Side-chain substitutions in a minibinder against a DUF3791 protein

The target is a bacterial DUF3791 domain-containing protein.

Target sequence: MKQPSHHQIATYLIDYALSELVKYVMEDTGCSIEEAMEHVYNSPLMSALQDEEGELYVQSPAYLYELMNDYLRK

Starting sequence of the 82-residue minibinder: PSVSDAVEVAEEVAERFLEKAEDEEERRVIEEIVEELKEEVEEVAEEAKGEGDEDAIQAILILIILAGVAVYRHLFLHRASQ

Modelled complex:
């Protein structure tokens, strides 16, 4: 594999964060994988996380999950 | 839960991913992701120490989640480009 670009690295880290968020949702609610995917991808955190300039992908999955829950509590 | 249960989940989720395709490009990409998922899950299941191998079960679940992330990312980007 050639040396990855900054964009490719960010995409990988964002994917990792998303996968951890899906695991957290499943563990907390007992829902199916598909239900957890829909939950994460419909959250306002999804748009924020995909914005590479925000660099949220460097934060811990636990912090991001807490942030996601704050959005949804409203 | 058993290794066999996790494999069944992977197969069921793969079908649900394919159902999300709305055009030929989405279907082609999702089929590639699903095919890779099935191969990776089969390999983990073959190397499992037994039906109660918790590391194998977790590995299969992680593989399913990663495949789903890939599917949903493709759908998001492809539909945004239309």
């Amino acid at each position: 594999m050639k040396q990855p670009s900054h964009h490719q690295i960010a995409t990988y880290l964002i994917d990792y964060a998303l996968s951890e968020l899906v695991k957290y949702v499943m563990e907390d609610t007992g829902c199916s994988i598909e239900e957890a995917m829909e939950h994460v991808y419909n959250s306002p955190l999804m748009s924020a996380l995909q914005d590479e300039e925000g660099e949220l992908y460097v934060q811990s999955p636990a912090y991001l999950y807490e942030l996601m829950n704050d959005y949804l509590r409203k | 839960p058993s290794v066999s249960d996790a494999v069944e989940v992977a197969e069921e989720v793969a079908e649900r991913f394919l159902e999300k395709a709305e055009d030929e490009e989405e279907r082609r990409v999702i089929e590639e992701i699903v095919e890779e998922l099935k191969e990776e899950v089969e390999e983990v299941a073959e190397e499992a120490k037994g039906e109660g191998d918790e590391d194998a079960i977790q590995a299969i679940l992680i593989l399913i989640i990663l495949a789903g992330v890939a599917v949903y990312r493709h759908l998001f980007l492809h539909r945004a480009s239309q």

All structures and binding outcomes described here are computed predictions, not measurements.

Trial 1 puts I65Y and F76Y into helix 3 of the starting design, which serves as the template, meaning the best design so far. What the pair does, in the prediction, is reduce binding. Binder I65 lies against target S19, V22, K23 and M37, whereas binder F76 only grazes target Q50. The variant cannot be placed reliably on the target, so its contacts are unknown. A tyrosine ring may be too bulky for the space that isoleucine fills, but the two substitutions are not separated. Neither is kept.

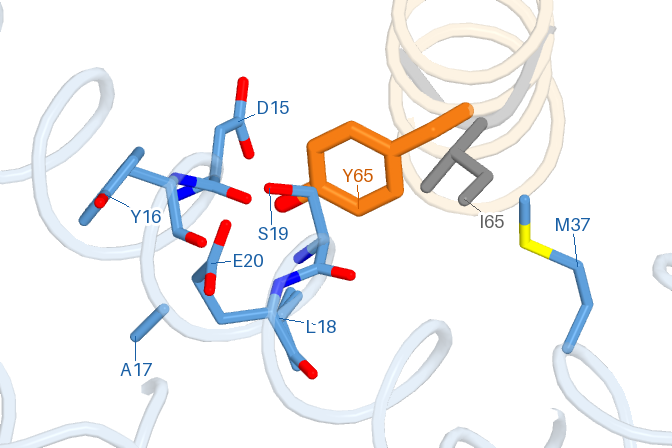
I65Y laid onto the template's pose, with the old side chain in gray, the new one in orange and target residues, including L18, S19 and M37, in blue. In every panel, a dashed line is a polar contact in that particular model; the description keeps to bonds found in a majority of the models.

In trial 2, the binder with G68I is predicted to underperform the template. Binder G68, in helix 3, makes only marginal contact with target M37, and the variant has no dependable bound arrangement. Glycine lets neighboring helices approach closely, so what looks like room for a side chain may be clearance that the complex needs. Glycine stays.

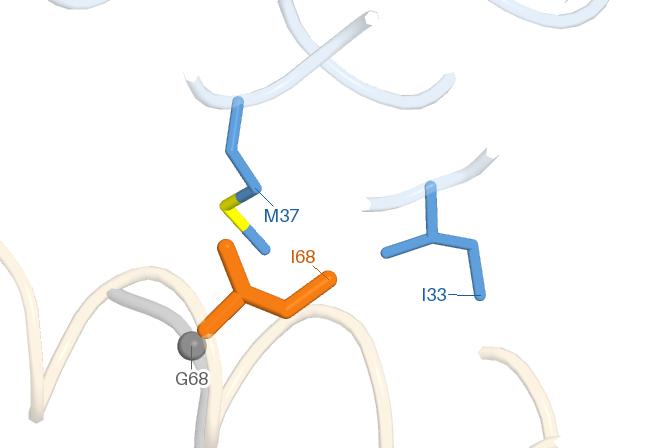
G68I laid onto the template's pose, with target I33 and M37.

Trial 3 makes R16Y in helix 1. In this variant, predicted recognition of the target is about the same. Binder R16 rests against target E34 and forms a salt bridge with it; tyrosine keeps the packing and makes a hydrogen bond to target E38 instead. The binder also shifts, bringing its V13 onto target E34, its F17 onto target M37 and its I65 backbone into a hydrogen bond with target Y41, while binder I65 and V69 give up some packing. Gains and losses appear to cancel, and the template is unchanged.

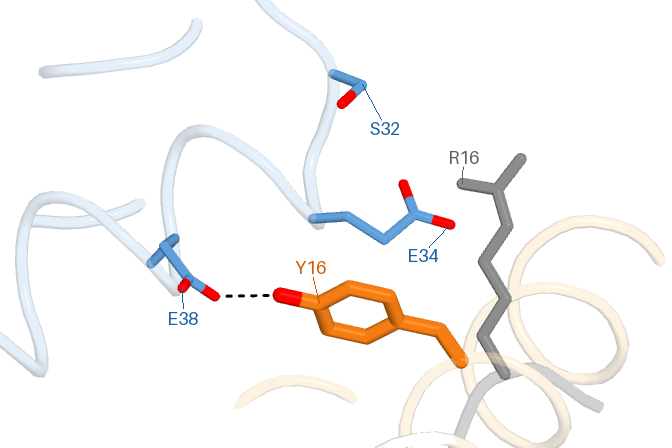
R16Y with target S32, E34 and E38.

In trial 4, the complex formed by the target and the binder bearing G68T is expected to be looser than with the template. The light contact of glycine with target M37 gives way to a model with no trustworthy placement. Threonine is smaller and more polar than isoleucine, but both branch at the first side-chain carbon, which suggests that bulk near the backbone is the shared difficulty. The substitution is dropped.

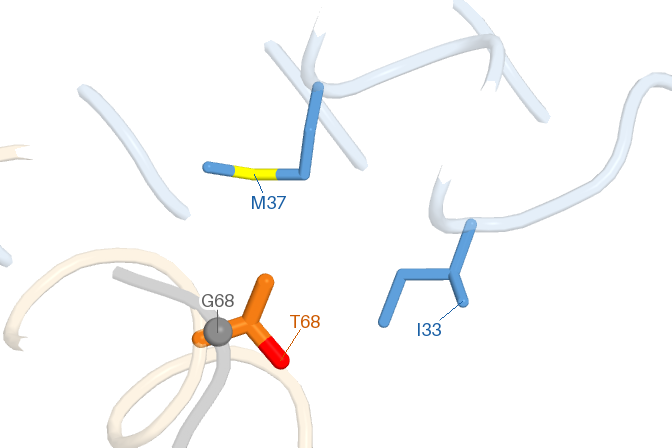
G68T with target I33 and M37.

Trial 5 introduces I65D. According to the structural model, it decreases binding to the target. No reliable complex emerges to show where the aspartate goes. Although target K23 offers a positive charge nearby, the isoleucine also covers nonpolar target V22 and M37, and a carboxylate there would probably shed water with little compensation. The template retains I65.

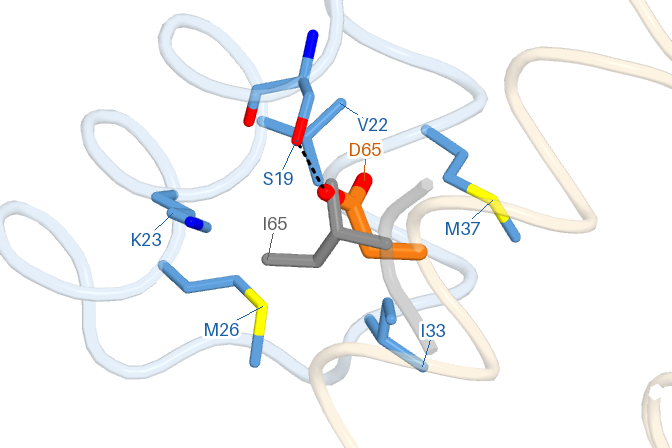
I65D with target S19, V22, K23, M26, I33 and M37.

Trial 6 combines R16E in helix 1 with L77K in helix 3. What they do, in essence, is leave predicted binding as it was. The salt bridge to target E34 is replaced by two negative charges close together, while binder position 77 has no consistent contact before or after. The binder shifts much as in trial 3, gaining the same contacts through its V13, F17 and I65 backbone and losing some helix 3 packing. The gains may offset the repulsion, and the original salt bridge again appears dispensable. Neither substitution is carried forward.

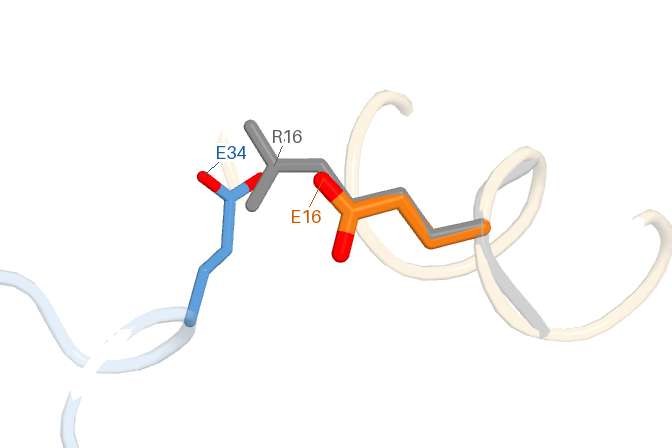
R16E beside target E34, with the old binder laid onto the new pose.

In trial 7, the binder with R16S is predicted to outbind the template. Serine makes a hydrogen bond to target E34 in place of the arginine's packing and salt bridge. As the binder moves, its F17 and I64 settle on target M37 and its I65 backbone bonds to target Y41. Binder I65 loses its packing with target M37, as does binder V69 with target D15 and S19. Much of this also happens with tyrosine or glutamate at position 16, so movement alone does not explain the gain. A short, neutral side chain may satisfy target E34 while allowing a closer fit, as the added contact from binder I64 suggests. The R16S variant becomes the template.

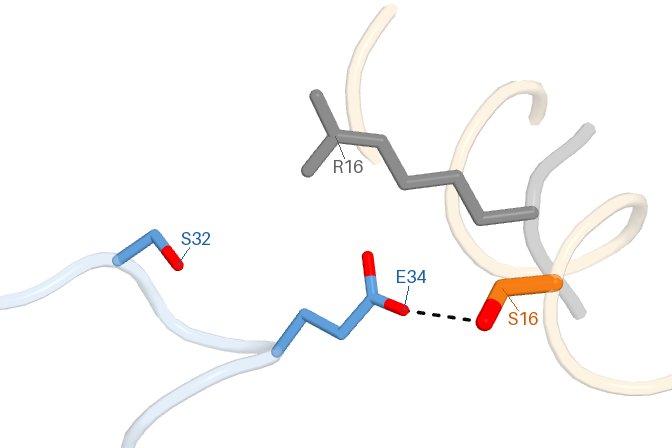
R16S with target S32 and E34.

Trial 8 pairs F17I in helix 1 with G68I. In this variant, predicted recognition of the target is far poorer. In the template, binder F17 leans on target M37 and binder G68 skims target M37 and Y41; the variant finds no credible docking position. G68I is already unfavorable alone in the starting design, and removing the aromatic ring may further disturb the fit around the methionine, although F17I is not tested separately. Both are set aside.

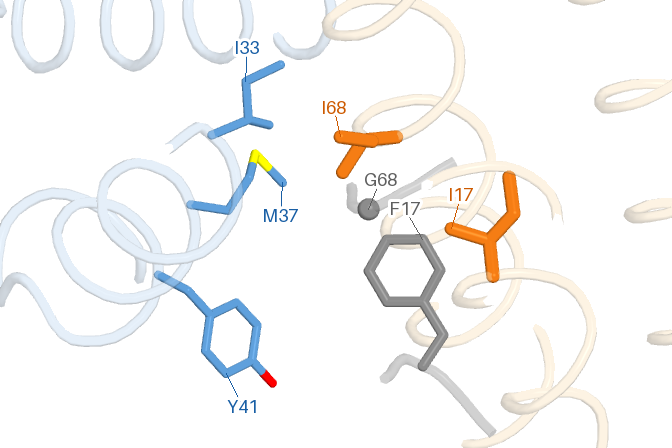
G68I and F17I with target I33, M37 and Y41.

Trial 9 places G52D in a loop and S81A near the end of helix 3. The complex with this binder is predicted to be looser than with the template. Neither position holds a steady contact in either design. Elsewhere, packing improves between binder I65 and target K23 and between binder V69 and target D15 and S19. Against this, binder I64 leaves target M37, binder L66 leaves target D15, and the backbone hydrogen bond to target Y41 disappears. An indirect effect of losing a flexible loop glycine is possible, but the contacts do not settle the cause. The template stands.

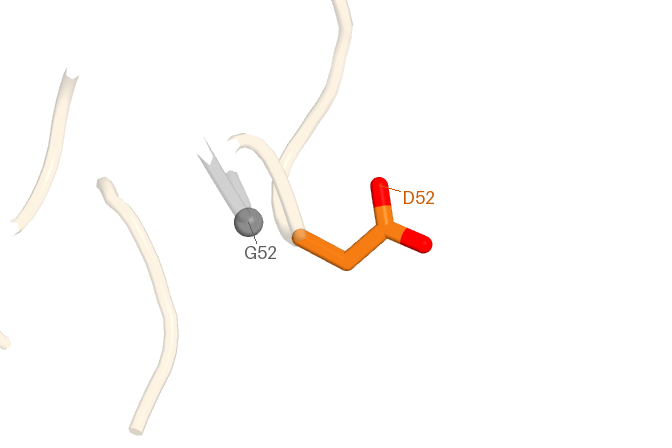
G52D, with no target residue close enough to be drawn.

Trial 10 makes S16E and L18I, both in helix 1. According to the structural model, they decrease binding. Glutamate replaces the serine's hydrogen bond to target E34 with a like charge, and binder R73 loses a hydrogen bond to target Q50. Binder position 18 has no lasting contact with either side chain. Repulsion is a plausible contributor, though glutamate is tolerated in place of arginine in trial 6, and L18I could act through the binder's own fold. Neither is kept.

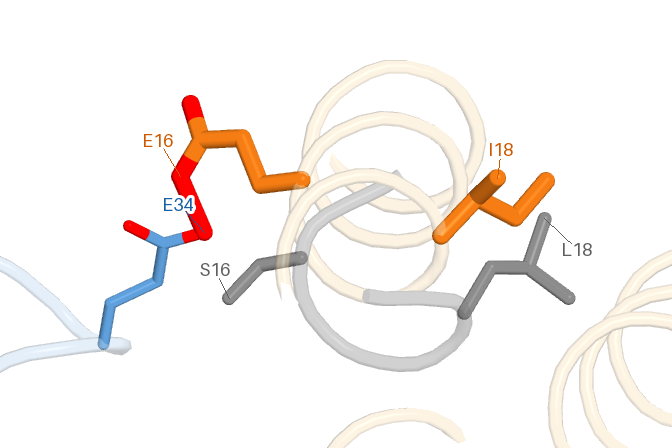
S16E and L18I with target E34.

Trial 11 introduces R73Y and F76L in helix 3. What this pair does is greatly reduce predicted binding. In the template, binder R73 forms a salt bridge with target D15 and a hydrogen bond with target Q50, while binder F76 brushes target S47. The variant's position on the target is too uncertain to assign contacts. Tyrosine cannot supply the arginine's positive charge, which is a likely cost, but the loss of the phenylalanine ring may share responsibility. The template keeps both original residues.

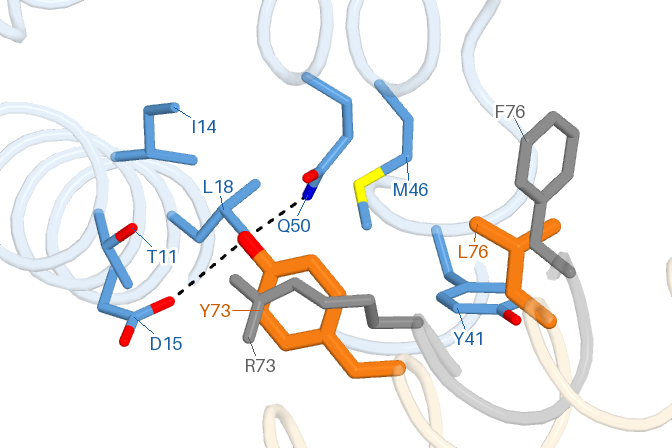
R73Y and F76L with target residues including D15, Y41, M46 and Q50.

In trial 12, the binder with I62D and Y72M, both in helix 3, is predicted to bind more strongly than the template. Binder I62 scarcely reaches target K23, whereas aspartate forms a salt bridge with it. Binder Y72 lies against target Y41, whereas methionine fits among target M37, V40, Y41 and M46. The binder shifts again, with its V13, I65 and V69 gaining contact with target E34, K23 and D15, respectively. It gives up the packing of its I64 on target M37 and its L66 on target D15, along with the backbone bond to target Y41, so none of these appears essential.

Both substitutions make chemical sense: one gives a lysine an acidic partner, and the other offers a flexible, nonpolar chain that can follow a hydrophobic surface more closely than a rigid ring. Their shares of the gain cannot be separated, and they enter the template together.

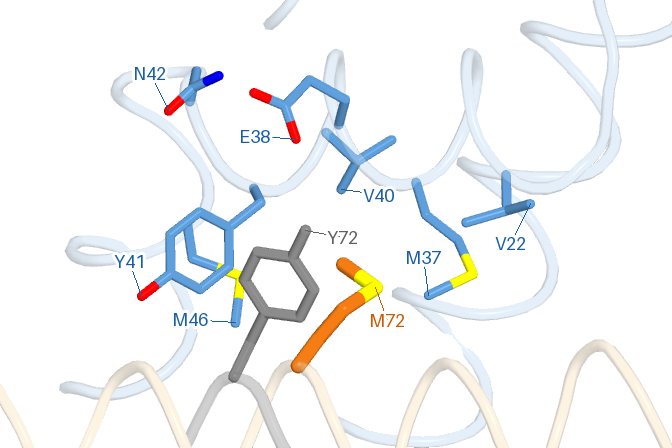
Y72M with target residues including M37, V40, Y41 and M46.

Trial 13 makes R73H alone. In this variant, modelled recognition of the target is poorer. Histidine lies against target T11 and I14 and forms hydrogen bonds with target D15 and Q50, but the arginine's salt bridge to target D15 is gone. Because histidine is shorter and mostly uncharged at neutral pH, the result suggests that charge pairing matters more here than a wider spread of contacts. That reading also fits trial 11. Arginine stays.

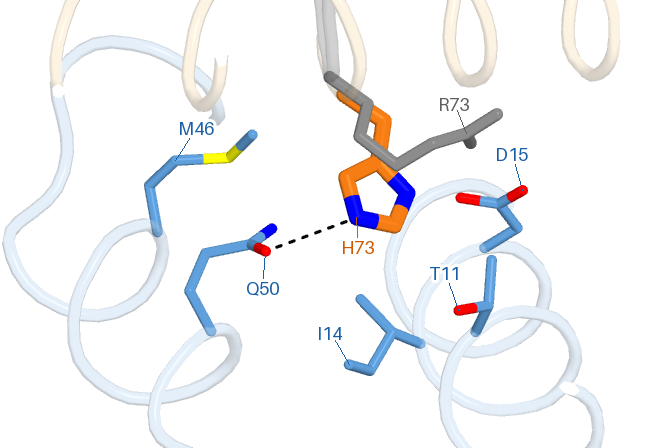
R73H with target T11, I14, D15, M46 and Q50.

In trial 14, the complex formed with the binder bearing S16E and I64V is expected to be about as tight as with the template. Glutamate again trades a hydrogen bond for a like charge near target E34, and binder V13 loses its packing on that residue. In helix 3, the shorter valine only just reaches target I33, against which isoleucine sits well. These contacts would suggest a loss and do not explain the neutral result. Any penalty for glutamate at binder position 16 seems to depend on its setting. The template is unchanged.

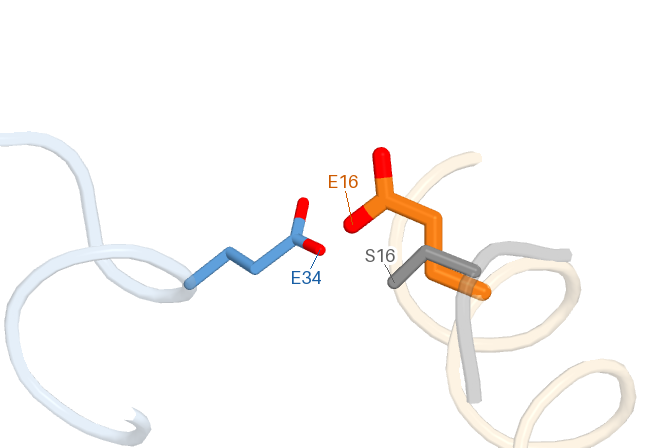
S16E with target E34.

Trial 15 combines V9L in helix 1 with A70K in helix 3. According to the structural model, they increase binding to the target. Neither original residue has a steady contact. The longer leucine now grazes target I33 and the lysine grazes target D15, while binder V13 loses its packing on target E34. Leucine may extend the nonpolar surface, and lysine may attract the aspartate without forming a salt bridge. Such light contacts give only a tentative explanation, and neither substitution can take the credit alone. Both join the template.

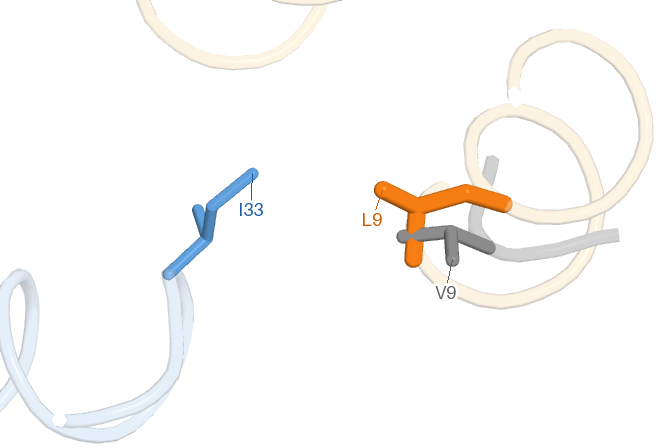
V9L with target I33.

Trial 16 introduces L9K and I65Y. Their predicted effect is a large reduction in binding. Lysine at binder position 9 lightly touches target I33 and E34, bringing a charge beside the nonpolar residue that leucine approaches. Binder I65 fits against target S19, V22, K23 and I33; tyrosine keeps the last two and reaches target M26, but loses S19 and V22. Together with trials 1 and 5, this suggests that the site prefers a compact aliphatic side chain, though L9K may contribute to the loss. Both are discarded.

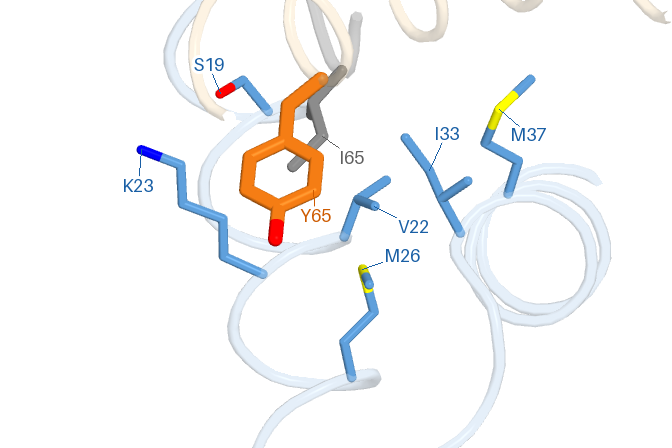
I65Y with target S19, V22, K23, M26, I33 and M37.

In trial 17, the binder with L66S and L77T, both in helix 3, is predicted roughly to match the template. Binder L66 has glancing contacts with target D15 and S19, and serine keeps only the latter. Binder L77 rests on target Q50, which threonine touches more lightly. These positions seem peripheral enough to accept smaller, polar side chains. Neither substitution is carried forward.

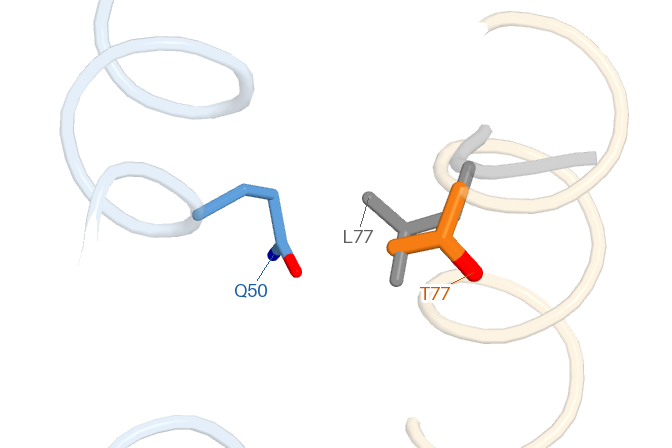
L77T with target Q50.

The best design overall is the template from trial 15, which carries V9L, R16S, I62D, A70K and Y72M. It is predicted to bind far better than the starting design, and its interface is modelled with confidence.

Final sequence: PSVSDAVELAEEVAESFLEKAEDEEERRVIEEIVEELKEEVEEVAEEAKGEGDEDAIQAILDLIILAGVKVMRHLFLHRASQ

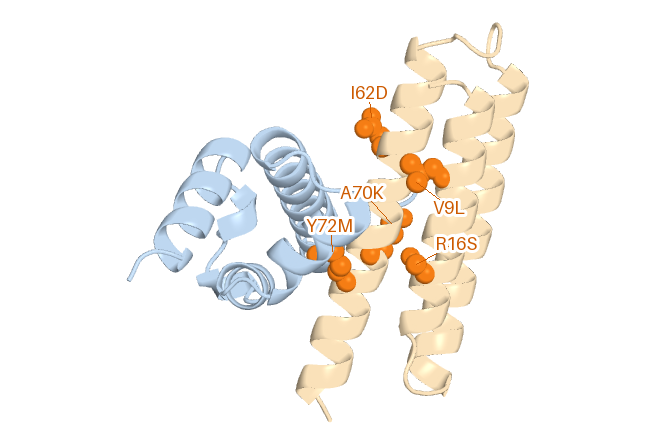
The whole final complex, with the target in pale blue, the binder in pale orange and the side chains that differ from the start as orange spheres.

Against this target, the predictions favor a binder whose helix 3 presents a closely fitted nonpolar face. Binder I65 meets target S19, V22, K23 and I33, and binder V69 meets target D15, L18 and S19. A flexible methionine at binder position 72, favored together with D62, fits among target M37, V40, Y41 and M46. Aromatic rings complete the surface, with binder F76 on target Y41, M46, S47 and Q50, and binder F17 reaching from helix 1 to target M37. Around this face they favor complementary charges: arginine at binder position 73 for target D15, and aspartate at 62 for target K23. A small, neutral serine is preferred at binder position 16, opposite target E34, and leucine at 9 and lysine at 70 are favored as a pair.

Binder positions 64, 66 and 77 tolerate smaller side chains in the combinations tried. The predictions argue against an aromatic or acidic residue at binder position 65, against a branched side chain in place of glycine at 68, and against giving up the positive charge at 73.